The target is intracellular sulfur oxidation protein.

Target sequence: MSTLLLITSAPTSIHAWHALGLAQALKSKNEDFRVFFYQDGVQVANDFQWVPDDQRNLTHEWQKLSIRLPVCVSAALARGITDAENASRHQLSHHNLANNFELVGLGELADAVQSASRLLQF

Starting binder sequence: QPLYEMNNDAGRTAVFRMMRRIVEGAESVEEAQEIARVGLKRLAKMKKEAGGDLVEDIEEAQRVLEEAIASGDKQVIVDAFDEVVEILN

Predicted complex (target, then binder):
Amino acid sequence: MSTLLLITSAPTSIHAWHALGLAQALKSKNEDFRVFFYQDGVQVANDFQWVPDDQRNLTHEWQKLSIRLPVCVSAALARGITDAENASRHQLSHHNLANNFELVGLGELADAVQSASRLLQF
Amino acid sequence: QPLYEMNNDAGRTAVFRMMRRIVEGAESVEEAQEIARVGLKRLAKMKKEAGGDLVEDIEEAQRVLEEAIASGDKQVIVDAFDEVVEILN
Repeated sequence: MSTLLLITSAPTSIHAWHALGLAQALKSKNEDFRVFFYQDGVQVANDFQWVPDDQRNLTHEWQKLSIRLPVCVSAALARGITDAENASRHQLSHHNLANNFELVGLGELADAVQSASRLLQF
Repeated sequence: QPLYEMNNDAGRTAVFRMMRRIVEGAESVEEAQEIARVGLKRLAKMKKEAGGDLVEDIEEAQRVLEEAIASGDKQVIVDAFDEVVEILN
């Protein structure tokens, strides 16, 4: 049984934190699961988001899981989030994709949907 | 608590219903076309395993998606997934 977590809510939404909580539980139980960040969910991959040291940082919590963190490239670019390769391609002076997140196409999301036993959207 | 839940063991049309939902939320026609091309790959796989009359239905579904991709229109692609679900039902 495999589970796909499709995260479409911004980090300011409780639903984005619910997705993290479930991923942590699935990992701790050694369950088969994948994640995909789409729409407003891509905001989690912005390395320039700052939170006070006494608060949890959702980006850092995802990074701690040591899993693939695929992010829709078009949704990310539309929201001002890019890696070095796309910044060079589009003549942008800086890049801000957080470590361990990966920009990928929606074909990867569609492949994940058809291979998963269950999909949960957050 | 998830916003939406789907189990892909609900039959041969379930994945196309989810692809339709994803295409409806696409923010460009290029995104919609990308998803539809994955739909074509899924149909090709199903055709290899199909027998009899289902092969003809799968081929029609492929033509529907191919034409929708060629249209360059997101809503046409969304509607095409509805038609694929109908053909395969």

Nothing here has been measured in an assay: every structure and every effect on binding is a model's prediction.

## Y4S and N8R

The binder's Tyr4 pairs backbones with target Gln121 and rests against it, while its Asn8 hydrogen-bonds to the backbone of target Ala116 and Ser117. Are Y4S and N8R together favourable for binding?

They are predicted to be neutral, so the starting design remains the parent sequence. Ser4 adds a hydrogen bond to target Gln121, and Arg8 reaches the backbone of target Ser115. Both keep their backbone pairing, which may explain the tolerance.

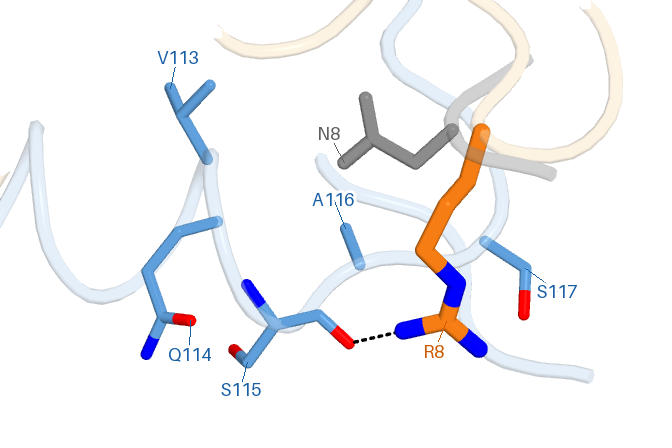
N8R beside target Ser115, Ala116 and Ser117, with the old side chain gray, the new one orange and target residues blue. Only one of the repeated predictions is pictured each time, with dashes for its possible hydrogen bonds; only those that persist from model to model count as bonds in the text.

## M18Q

Met18, in the binder's first helix, lies against target Val113 and Leu119. Would M18Q make it bind any differently?

Essentially no differently, the model predicts, and the parent sequence stays. Gln18 touches the same residues, suggesting that a flexible side chain of similar length can serve despite a polar tip.

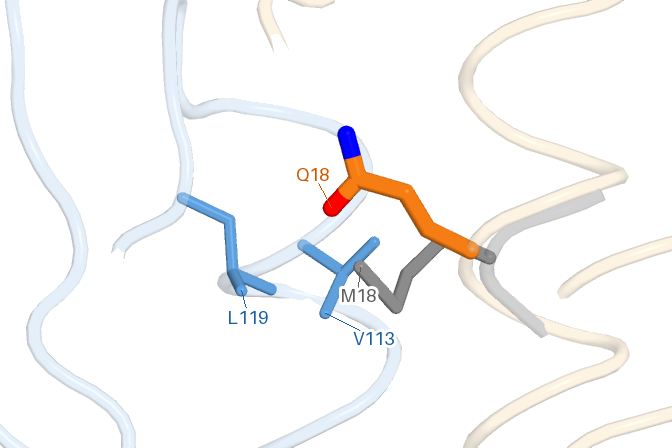
M18Q beside target Val113 and Leu119.

## I22S

One turn along that helix, Ile22 contacts target Leu109. Does I22S help, hurt or do neither?

It is predicted to hurt greatly and is dropped. The model cannot place this mutant reliably, so its contacts are unknown. A small, polar serine probably cannot replace isoleucine against a hydrophobic surface.

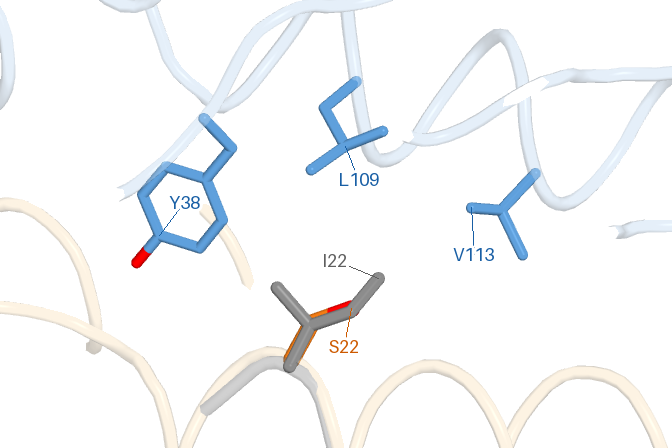
I22S overlaid on the parent's pose, with target Tyr38, Leu109 and Val113.

## Q1S

The backbone of the binder's Gln1 hydrogen-bonds to target His18. Suppose Q1S were present: would this be a poorer binder?

No, it is predicted to be a far better one, and it becomes the parent sequence. The Ser1 backbone bonds to both His15 and His18 of the target, and binder Glu27 gains contact with target Ser74. A smaller side chain may let the terminus settle closer to the histidines.

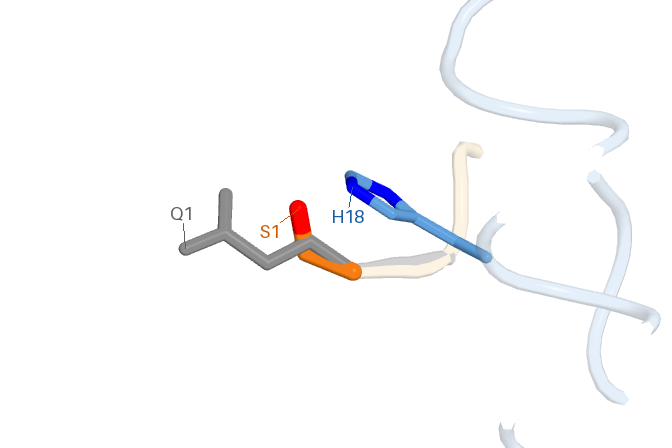
Q1S beside target His18.

## N7E and R42H

Binder Asn7 only grazes target Ser117 and Arg118, while Arg42, in the binder's second helix, hydrogen-bonds to the backbone of target Gln114. Is binding preserved with N7E and R42H?

No, predicted binding is reduced, and neither is kept. Glu7 remains peripheral. His42 still bonds to target Gln114, but no longer to its backbone, and binder Met6 and Ile35 lose some packing despite new contacts elsewhere. Histidine's shorter reach may be responsible, though the two mutations are not separated.

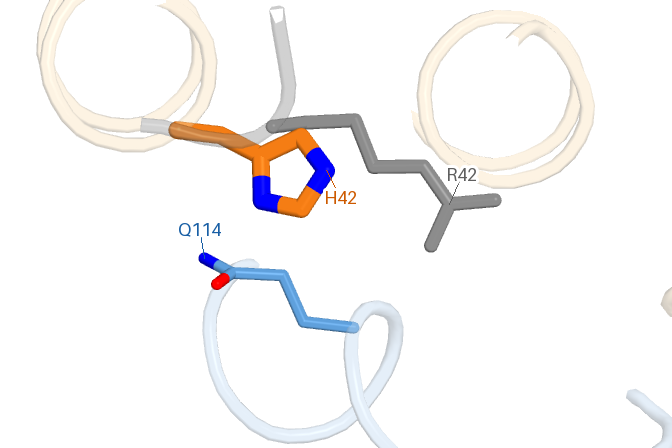
R42H beside target Gln114.

## N8Y and K41Y

Binder Asn8 bonds to the backbone of target Ala116 and Ser117, and binder Lys41 forms a salt bridge with target Asp111. Do N8Y and K41Y make a better or a worse binder?

A far worse one, by prediction, so both are discarded. Tyr8 spreads over target Val113 and the adjoining loop, while Tyr41 trades the salt bridge for contact with target Gln114. Binder Met6 also loses its packing against target Leu119. Added bulk, lost charge or both could be the cause.

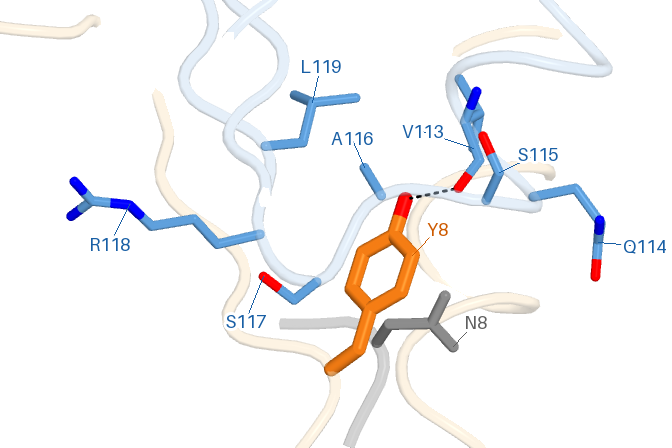
N8Y beside the target stretch from Val113 to Leu119.

## E5W and I22S

Glu5, on the binder's strand, leans on target Leu120. Binder Ile22 now touches target Leu106 and Leu109, and its backbone bonds to target Tyr38. Could you say whether E5W with I22S is favourable?

The pair is computed to be highly unfavourable and is not kept. No dependable bound structure emerges. Since I22S did similar damage alone, this says little about tryptophan at position 5.

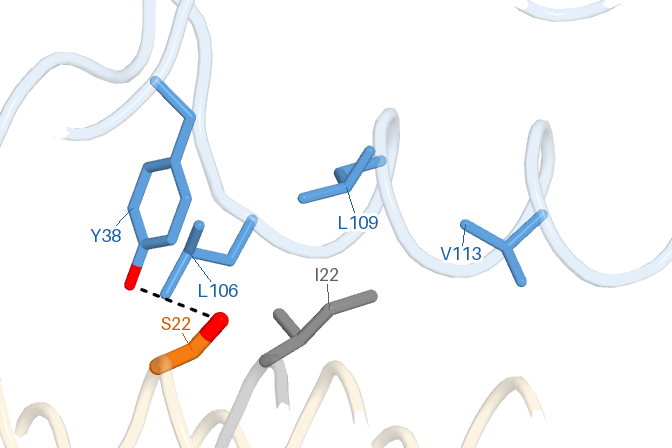
I22S among target Tyr38, Leu106, Leu109 and Val113.

## R42Y

Binder Arg42 hydrogen-bonds to the backbone of target Gln114. Would R42Y alone change how the design binds?

Yes, it is expected to bind much more weakly, so arginine stays. Tyr42 lies against target Val113, the binder shifts, and its Val15 and Met19 lose touch with target Gln114. Arginine's bond to the backbone seems to help hold the helices in position.

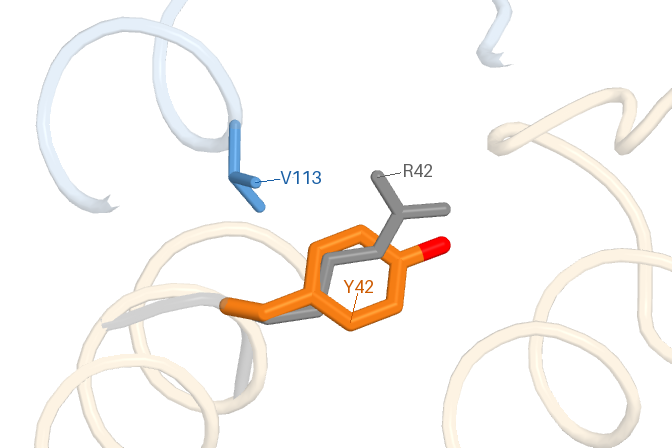
R42Y near target Val113, with the parent overlaid on the mutant's pose.

## E5V and N7D

On the binder's strand, Glu5 contacts target Leu120 and Asn7 skims target Ser117 and Arg118. How would you rate E5V with N7D: helpful, harmful or neutral?

The pair helps predicted binding, and both mutations join the parent sequence. Val5 still contacts target Leu120 and Asp7 hardly reaches the target, so the contacts do not explain the gain. Valine generally suits both a strand and a leucine neighbour, but neither mutation can be credited alone.

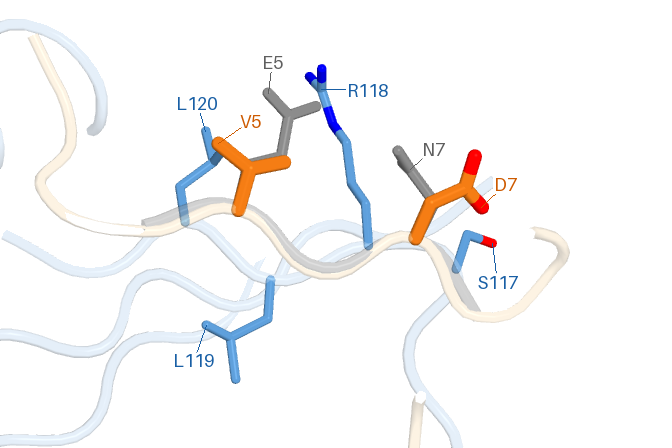
E5V and N7D along target Ser117 to Leu120.

## E34L

Binder Glu34 sits against target Gly107 and hydrogen-bonds to its backbone. Suppose it were replaced through E34L: would the binder be poorer?

No, it is modelled as about equally good, and the parent sequence is unchanged. Leu34 keeps the contact without the bond, and binder Lys41 loses its salt bridge to target Asp111. New packing by binder Glu27 and Val38 may compensate.

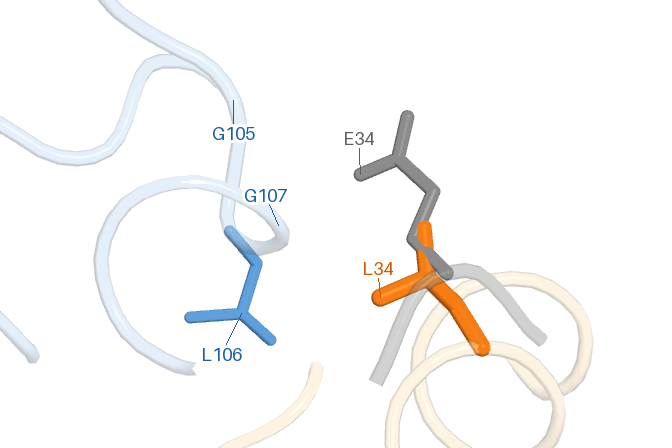
E34L beside target Gly105, Leu106 and Gly107.

## M18I and G25A

Binder Met18 touches target Val113 and Leu119, and the backbone of binder Gly25 bonds to target Tyr38. Is binding preserved in the mutant with M18I and G25A?

No, predicted binding falls sharply, and both are left behind. Ile18 no longer reaches target Leu119, Ala25 loses the hydrogen bond, and binder Met6 loses its hydrophobic contacts. Branching at position 18 or an added methyl at the helix's end could each disturb the fit.

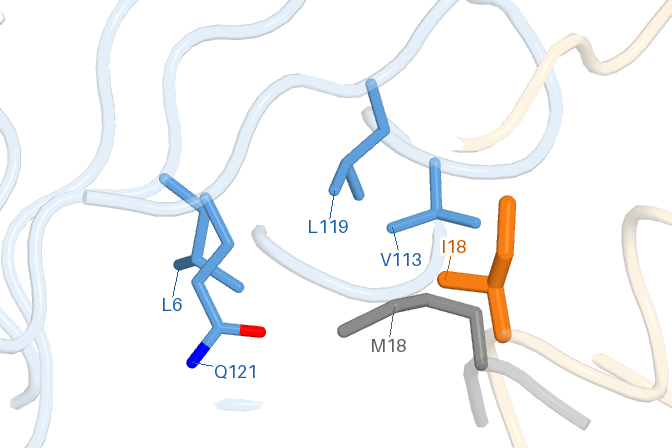
M18I among target Leu6, Val113, Leu119 and Gln121.

## I22S in the current parent

Binder Ile22 now nestles among target Tyr38, Leu106, Leu109 and Val113. With Q1S, E5V and N7D in place, does I22S give a better or a worse binder?

Again the prediction is far worse, with no trustworthy placement on the target, and Ile22 stays. The gains elsewhere apparently cannot make up for losing this hydrophobic anchor.

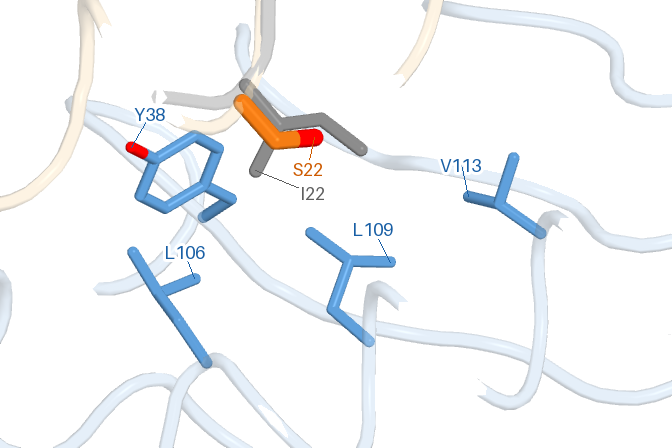
I22S overlaid on the parent's pose, with target Tyr38, Leu106, Leu109 and Val113.

## I22L and R42M

Binder Ile22 occupies that same hydrophobic patch, and binder Arg42 bonds to the backbone of target Gln114. Is I22L with R42M a favourable change?

No, it is predicted to be very unfavourable and is set aside. The binder shifts: Leu22 touches target Tyr38 and Gln39 but leaves the rest of the patch, and Met42 scarcely meets target Val113. The shift recalls R42Y, so losing arginine may be enough to explain it, and leucine's own effect remains uncertain.

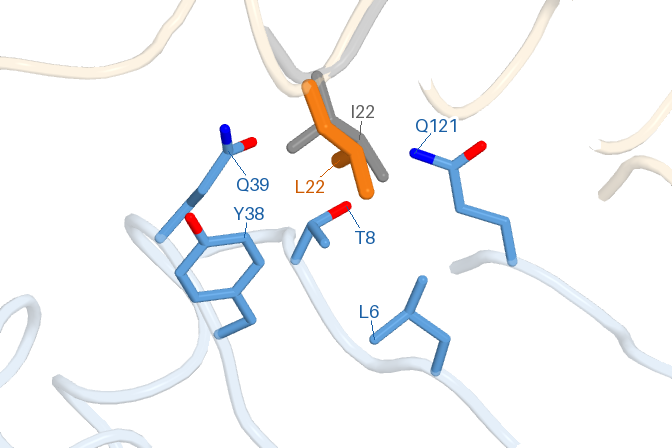
I22L near target Tyr38 and Gln39, with the parent overlaid on the mutant's pose.

## I35V

Ile35, in the binder's second helix, rests on target Leu106 and Ala110. Would the I35V mutant bind any differently from the parent sequence?

Yes, more strongly according to the model, and I35V is carried forward. Val35 keeps both contacts, while binder Glu31 gains packing against target Ser74, and binder Glu34 and Arg42 add hydrogen bonds to target Leu106 and Gln114, respectively. Trimming one carbon may let the helix seat more snugly.

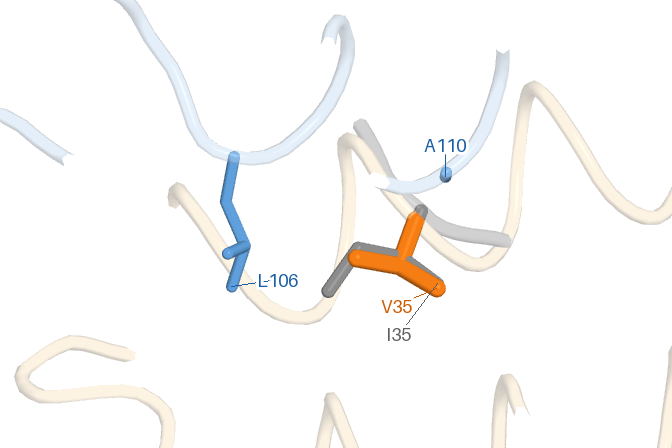
I35V beside target Leu106 and Ala110.

## D7Y

Binder Asp7 only brushes target Ser117 and Arg118. Does D7Y help, hurt or leave things level?

Its predicted effect is neutral, so Asp7 remains. Tyr7 does lie against target Arg118, but a contact at the edge of the interface seems to add little.

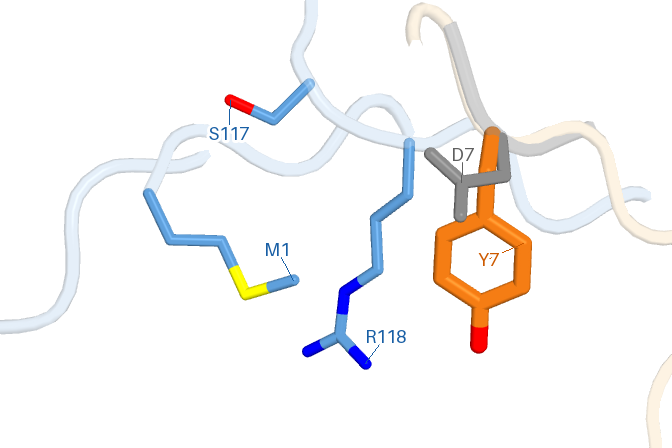
D7Y near target Met1, Ser117 and Arg118.

## Y4I and V29I

Binder Tyr4 pairs backbones with target Gln121 and leans against it, while binder Val29 has no lasting contact with the target. Does binding hold up with Y4I and V29I?

No, computed binding is reduced, and neither is adopted. Ile4 keeps the same interactions and Ile29 still has no steady partner on the target, so the contacts reveal neither the cause nor which mutation matters.

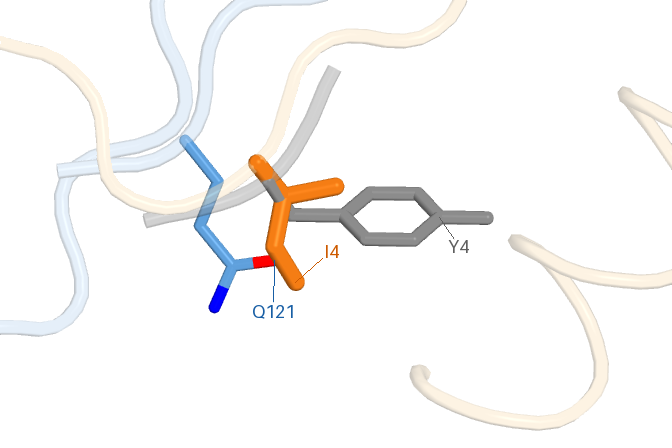
Y4I beside target Gln121.

## L3V

Binder Leu3 touches target His15 and Phe122 and pairs backbones with target Gln121. Suppose L3V were made: would binding suffer?

No, it is expected to be about as good as before, and the parent sequence stands. Val3 keeps those interactions and also packs against target Gln121, so a smaller hydrophobic residue appears sufficient.

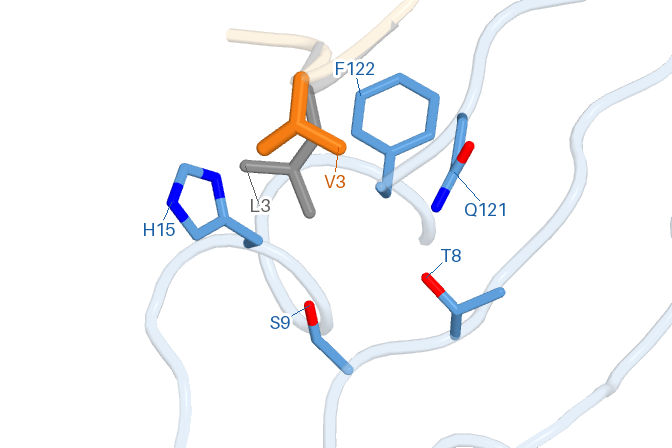
L3V among target His15, Gln121 and Phe122.

## R12P and E27M

In the binder's loops, Arg12 makes no consistent target contact, while Glu27 touches target Ser74 and Ala78 and forms a salt bridge with target Arg79. Do R12P and E27M make the binder better or worse?

Neither: predicted binding stays comparable, and the pair is not taken up. Pro12 also lacks a steady contact, and Met27 retains only target Ser74. The salt bridge looks dispensable, unless proline offsets its loss.

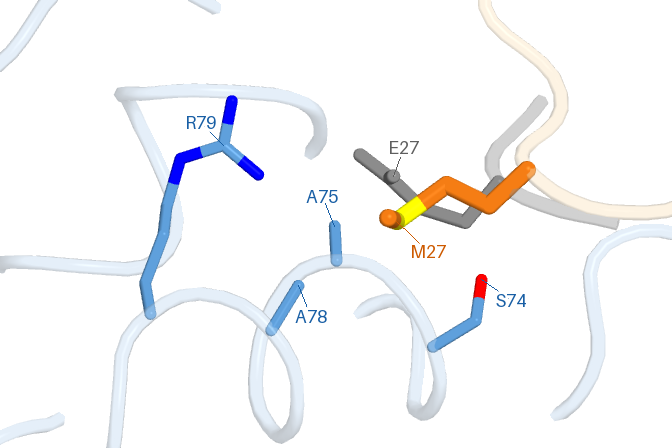
E27M beside target Ser74, Ala75, Ala78 and Arg79.

## What the target asks of a binder

The best design in this series carries Q1S, E5V, N7D and I35V, and is predicted to bind far better than the starting design.

Its sequence: SPLYVMDNDAGRTAVFRMMRRIVEGAESVEEAQEVARVGLKRLAKMKKEAGGDLVEDIEEAQRVLEEAIASGDKQVIVDAFDEVVEILN

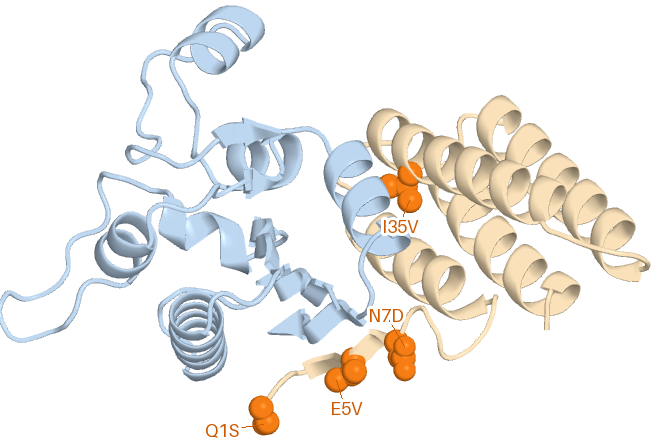
The whole final complex, with the target pale blue, the binder pale orange and side chains that differ from the start as orange spheres.

The predictions favour a binder strand that pairs its backbone with target Leu119 and Gln121. They prefer serine at binder position 1, near the target's histidines, and accept leucine or valine at 3. Val5 and Asp7 are favoured as a pair, with binder Met6 supplying hydrophobic packing and Asn8 bonding to the target's backbone.

On the binder's helices, they favour Ile22 in the patch formed by target Tyr38, Leu106, Leu109 and Val113, a compact valine at 35, and Arg42 reaching the backbone of target Gln114. Binder position 18 accepts an unbranched methionine or glutamine, and positions 7, 27 and 34 appear to leave room for variation.

The predictions argue most clearly against serine at 22 and tyrosine at 42, and every mutant lacking Arg42 fares worse. They also disfavour N8Y with K41Y, M18I with G25A, and Y4I with V29I, without showing which member of each pair is responsible.